A surface made largely of leucine, valine, proline and alanine offers a binder few charges to pair with, leaving it to recognize nonpolar shapes and exposed backbone. That was the problem at this site on a cupin type-2 domain-containing protein from Pseudomonadota, where a few polar residues sit among mostly greasy strands and loops. The binder was a 116-residue nanobody. All structures and binding outcomes here were predicted by computer, not measured.

Target sequence: MSTLNNIFLASLLAMLSTTALAHSPAGEEKLTSLVDATLPAQVWVNAKALHVQFAPGASAAPHTHPGPVFVVVVAGKVESSLDGGKVESYSVGDAWYEAPGQEHRVARNASQTEPAAVVAWLLSDGKTPLVKPLGVPAAR

Starting nanobody: QLQLVESGGGLVQAGGSMRLSCAASGSISNSAMGWHRQAPGKQRELVAAISSGGTYYDDSVKGRFTISRDNTKNTVYLQMNSLKVEDTAVYYCARLDEVFMMVWYWGQGTQVTVSS

Initially, nanobody residues V99 through M102 in CDR3 made most of the contacts, while Y56 in CDR2 rested on target P133 and L134. Each mutant was built on the current lead, the best design up to that point, and compared with it.

## S52D

S52 in CDR2 only grazed target P129. The takeaway for S52D was that predicted binding held steady. The aspartate settled against that proline to no evident benefit, and the starting design remained the current lead.

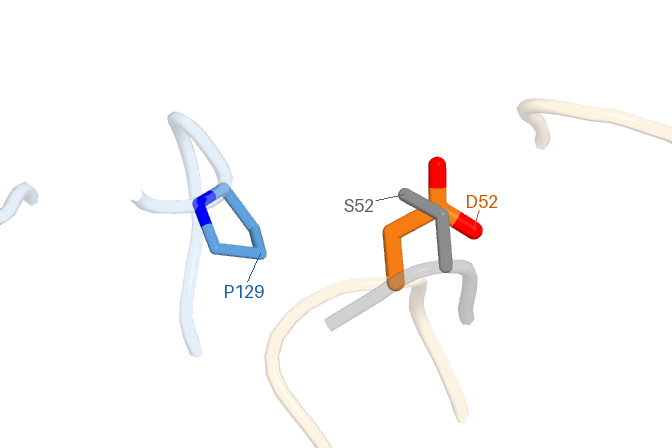
S52D beside target P129, with the old side chain gray, the new one orange and the target blue. Only one of the repeated predictions is pictured each time, with dashes for its possible hydrogen bonds; the text goes by what most predictions agree on, which may be fewer bonds.

## F100T

F100 in CDR3 lay against target V52, H63, V71 and V118, and its backbone hydrogen-bonded to that histidine. In mutant F100T, predicted binding was diminished. No reliable pose emerged; presumably threonine alone could not replace the ring's nonpolar surface.

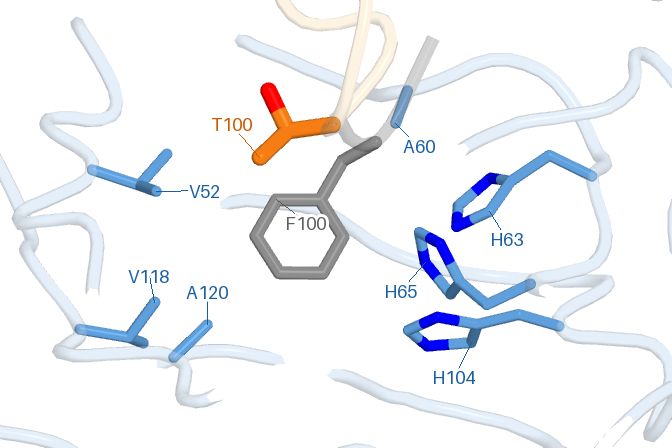
F100T among target V52, H63, H65, V118 and neighboring residues.

## A49V/E98Y/M101V

Nanobody A49 and E98 brushed target P133 and V131, respectively. Nanobody M101 shared a backbone hydrogen bond with target A61 and nestled among target A61, H63, V131 and P133. The binder carrying A49V/E98Y/M101V was predicted to underperform the current lead. Its placement was uncertain, and although losing the well-seated methionine seemed the likeliest cause, the effects could not be separated.

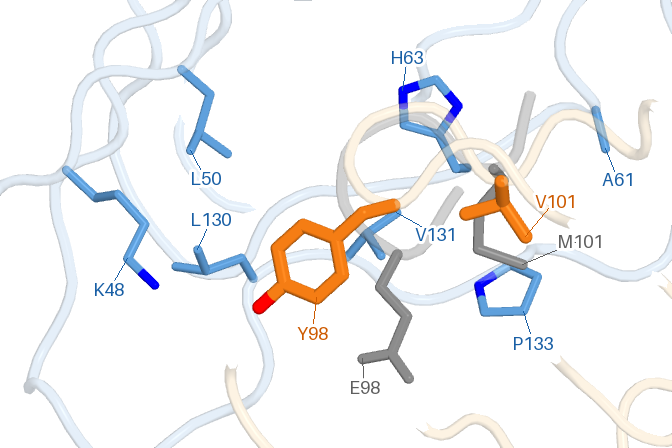
M101V and E98Y with target residues including A61, H63, V131 and P133.

## G53D

G53 in CDR2 scarcely reached target P129. The predicted effect of G53D was that binding got weaker. There was no dependable pose to inspect, but a carboxylate may have been costly to desolvate beside this nonpolar stretch.

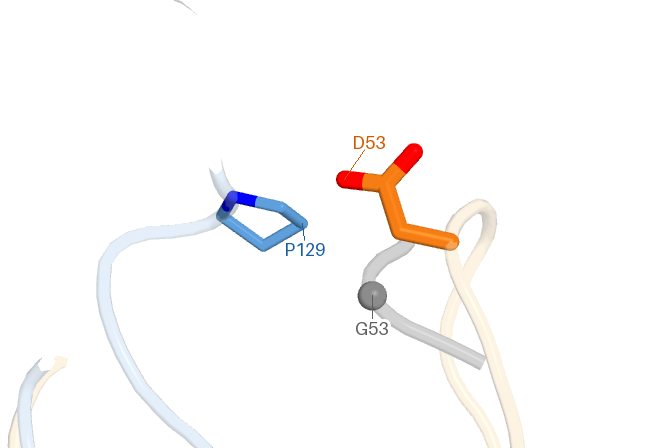
G53D laid onto the earlier design's pose, near target P129.

## M102V

M102 in CDR3 leaned on target F54, S59 and A60. The bottom line on M102V was improved predicted binding, and it became the current lead. Valine kept target F54 and A60 while letting go of S59. Perhaps the shorter, stiffer side chain sacrificed less freedom on binding.

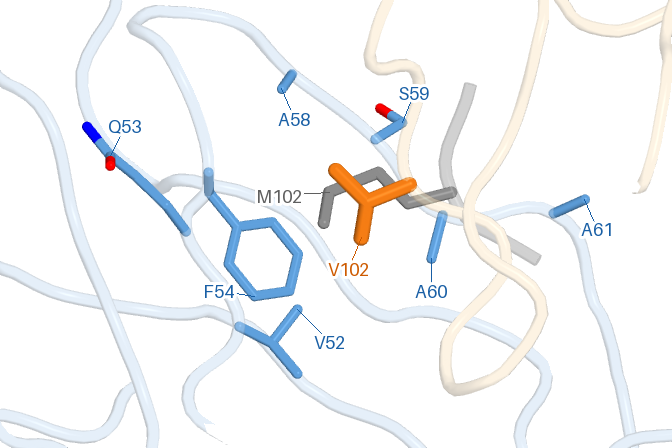
M102V with target residues including V52, F54, S59 and A60.

## E98K

E98K reversed the charge of a CDR3 residue that just skimmed target V131. The result was predicted to be a worse binder. It could not be placed reliably, and so marginal an original contact did not explain the loss.

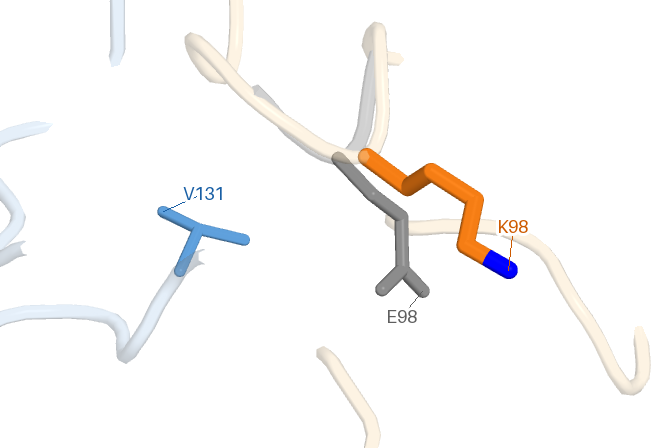
E98K beside target V131.

## Y56R

Nanobody Y56 laid its ring on target P133 and L134. For Y56R, the takeaway was that predicted binding deteriorated sharply. No convincing pose remained, plausibly because a flexible, charged arginine was a poor substitute for a flat ring on proline and leucine.

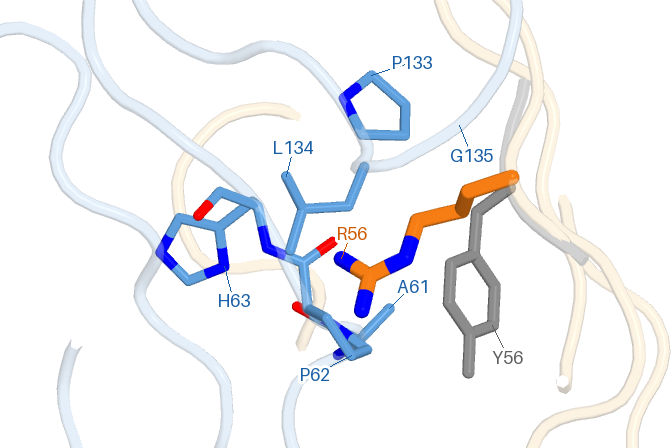
Y56R laid onto the earlier design's pose, with target residues including P133, L134 and G135.

## E98L/V99D/M101T

Within CDR3, E98 lightly touched target V131, V99 sat on target L50 and L122, and M101 bridged target A61, H63, V131 and P133. Mutant E98L/V99D/M101T had greatly diminished predicted binding. Its pose was unresolved. Putting a charge against two leucines and shortening the methionine could both have contributed.

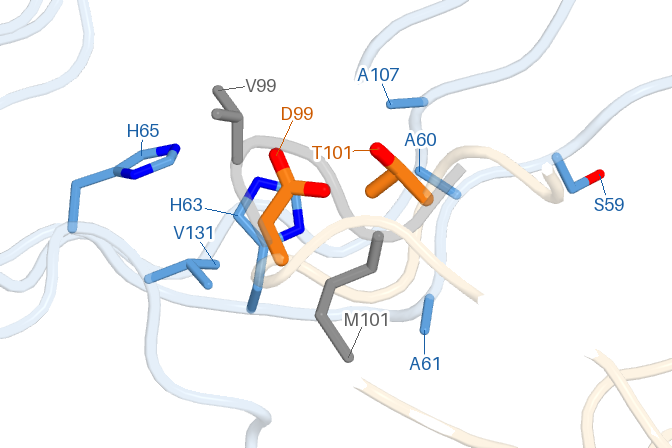
M101T and V99D laid onto the earlier design's pose, with target residues including A61, H63 and V131.

## S29I

S29 in CDR1 had no persistent contact with the target. Carrying S29I, the nanobody roughly matched the current lead in predicted binding. Isoleucine found no steady partner either, as expected for a position outside the interface, and was not kept.

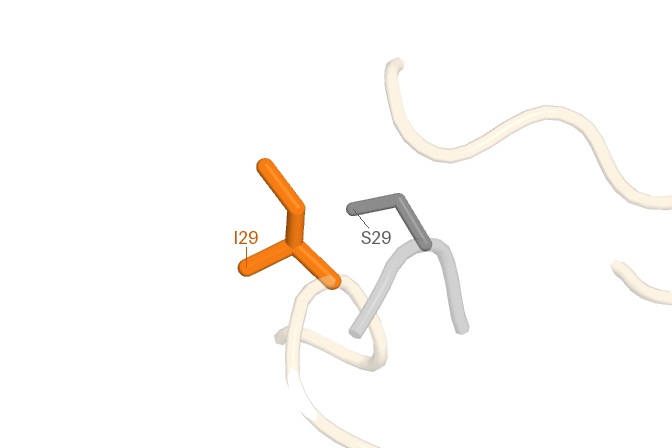
S29I, with no target residue close enough to draw.

## V103I

V103 in CDR3 made glancing contact with target S59. The predicted effect of V103I was that binding got stronger, and it joined M102V in the current lead.

I103 formed a backbone-to-backbone hydrogen bond with target S59. Elsewhere, nanobody Y57 gained target A138 and nanobody W104 gained target Q53, while nanobody F100 and V102 lost target V71 and A60, respectively. Since valine has the same backbone groups, isoleucine probably helped by reseating the loop.

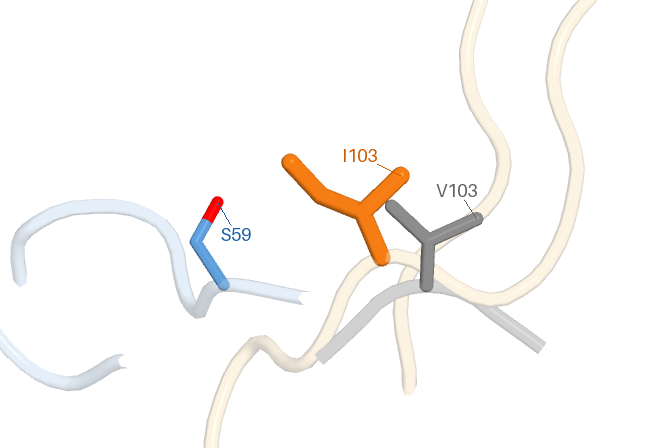
V103I beside target S59.

## G53W/V99Y/F100T

In the current lead, G53 skirted target P129 and V131 through P133, V99 rested on target L50 and L122, and F100 contacted target V52, H65, H104 and A120. The bottom line on G53W/V99Y/F100T was better predicted binding, and all three mutations were carried forward.

The pose shifted. W53 covered target P129, V131 and P133, and Y99 met target K48, L50 and L130, while T100 made only faint contacts. Nanobody E45, in the framework, reached target V136, and nanobody Y56 and D58 hydrogen-bonded to the backbone of target G135 and V136, respectively. Nanobody S51 and Y57 let go of target P133 and A138.

F100T alone had been unfavorable, so the new rings may have compensated in a pose less dependent on phenylalanine. No single mutation could take the credit.

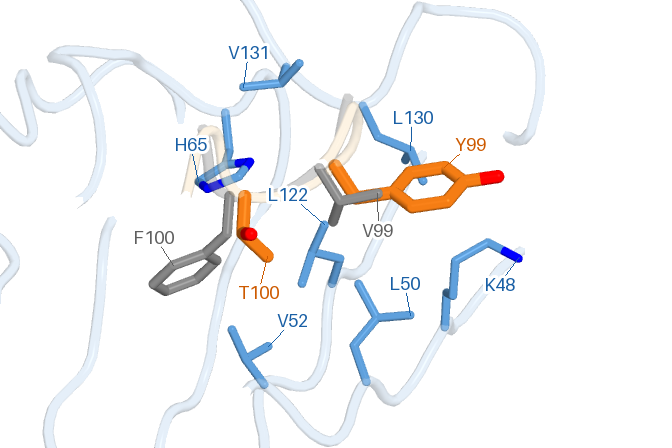
F100T and V99Y with target residues including K48, L50, V52 and L130.

## Y56D/Y99F/I103P

Nanobody Y56 engaged target P133 through G135, nanobody Y99 lay on target K48, L50 and L130, and nanobody I103 paired backbones with target S59. Y56D/Y99F/I103P was predicted to be a far worse binder. It gave no trustworthy pose. Aspartate removed a ring, and proline constrains the backbone and lacks an amide hydrogen; either might have mattered, leaving the milder Y99F impossible to judge.

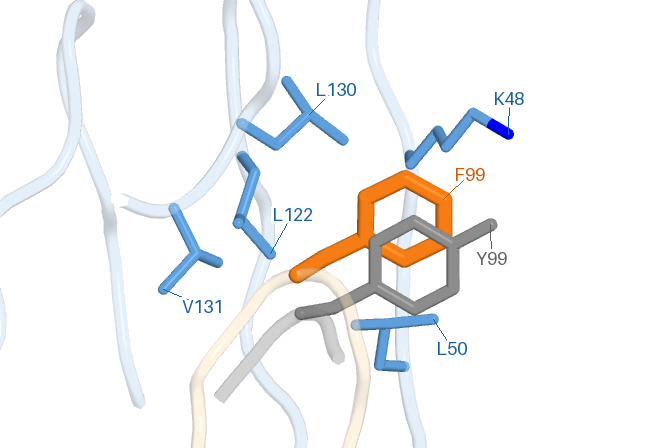
Y99F among target K48, L50, L122, L130 and V131.

## Y56L/V102I/W104Y

On the nanobody, Y56 held target P133 through G135, V102 touched target V52 and F54, and W104 lay against target Q53. The takeaway for Y56L/V102I/W104Y was a steep fall in predicted binding.

L56 retained only target P133, and Y104 hardly reached target Q53. Meanwhile, I102 added target A60 and nanobody T100 gained target V52. Those gains apparently could not offset shrinking two aromatic side chains, though no mutation was tested separately.

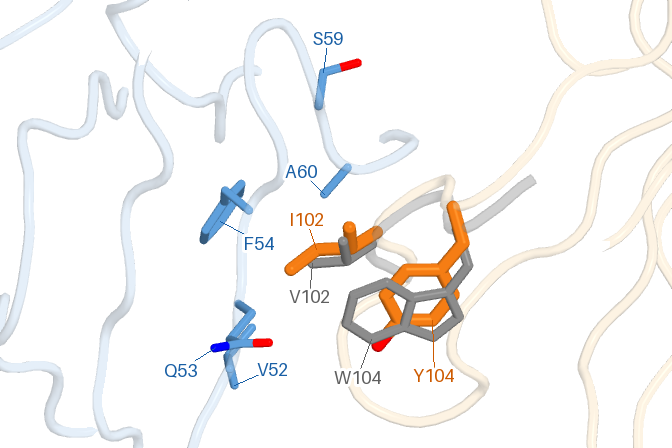
V102I and W104Y with target V52, Q53, F54, S59 and A60.

## Y56F

Nanobody Y56 still covered target P133 and L134 and hydrogen-bonded to the backbone of target G135. In mutant Y56F, predicted binding was enhanced, making it the current lead. Phenylalanine gave up the hydrogen bond but lay against all three residues. The ring seemed to be what counted; the hydroxyl may not have repaid the cost of leaving water.

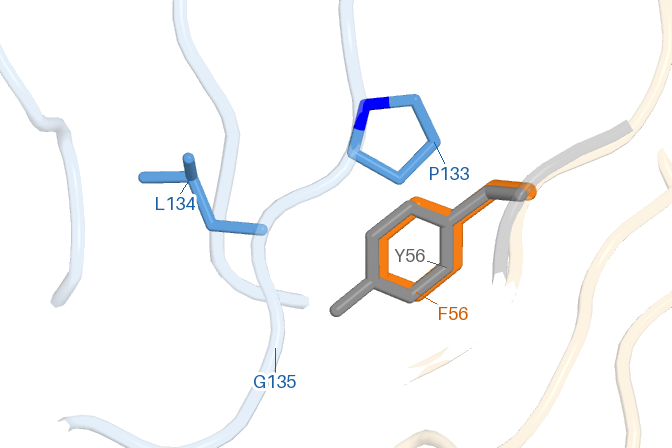
Y56F against target P133, L134 and G135.

## M101I

Nanobody M101 still spanned target A61, H63, V131 and P133, with its backbone bonded to that alanine. The binder carrying M101I was predicted to fall far short of the current lead. No clear pose emerged. Like the valine and threonine tried here in combinations, isoleucine branches close to the backbone, suggesting that this position needed methionine's slender reach.

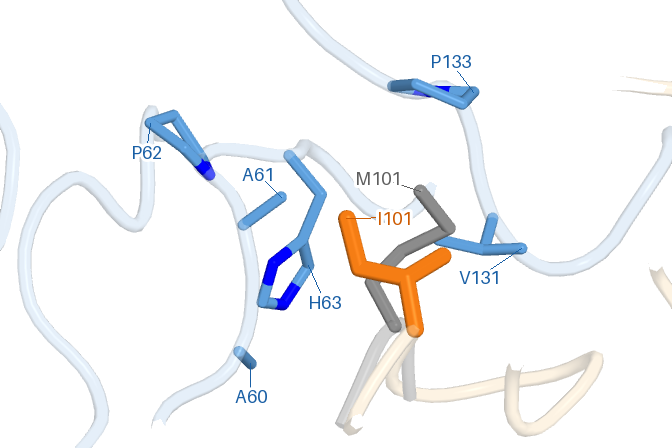
M101I with target residues including A61, H63, V131 and P133.

## I103R

Nanobody I103 met target S59 through a backbone hydrogen bond. The predicted effect of I103R was that binding got much weaker. The complex could not be modelled with confidence. Arginine could in principle make the same bond, so its length or charge may have unsettled the loop.

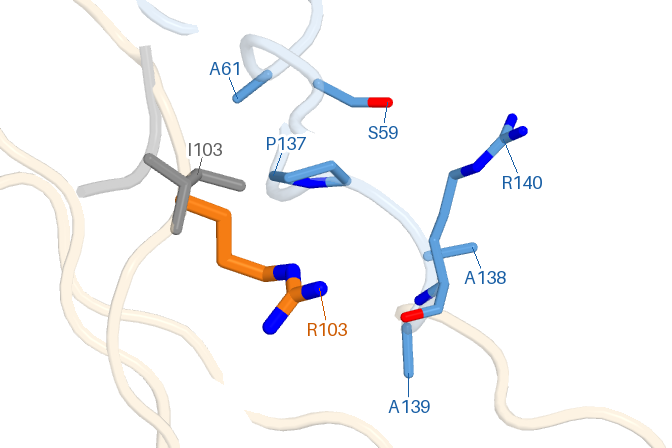
I103R laid onto the earlier design's pose, with target S59, A61 and P137 through R140.

## What this target wants

The best design overall was G53W/Y56F/V99Y/F100T/M102V/V103I, with a confidently modelled interface and far better predicted binding than the start.

Final nanobody: QLQLVESGGGLVQAGGSMRLSCAASGSISNSAMGWHRQAPGKQRELVAAISSWGTFYDDSVKGRFTISRDNTKNTVYLQMNSLKVEDTAVYYCARLDEYTMVIWYWGQGTQVTVSS

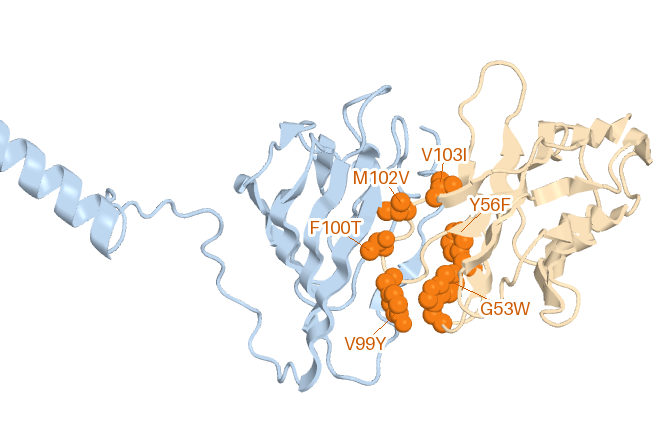
The final complex, with the target pale blue, the binder pale orange and side chains that differ from the start as orange spheres.

The predictions favored aromatic rings on the target's nonpolar stretches: nanobody F56 on target P133 through G135, W53 on target P129, V131 and P133, and Y99 on target K48, L50 and L130. The latter two were supported only as a set with nanobody T100.

In CDR3, they favored unbranched methionine at 101, compact valine at 102 against target V52 and F54, and isoleucine at 103, with the backbones of 101 and 103 bonded to target A61 and S59. Nanobody W104 on target Q53, and nanobody E45 and D58 at target V136, completed the interface.

They argued against aspartate at binder position 53, lysine at 98, arginine at 56 or 103, branching near the backbone at 101, and threonine at 100 without its accompanying mutations.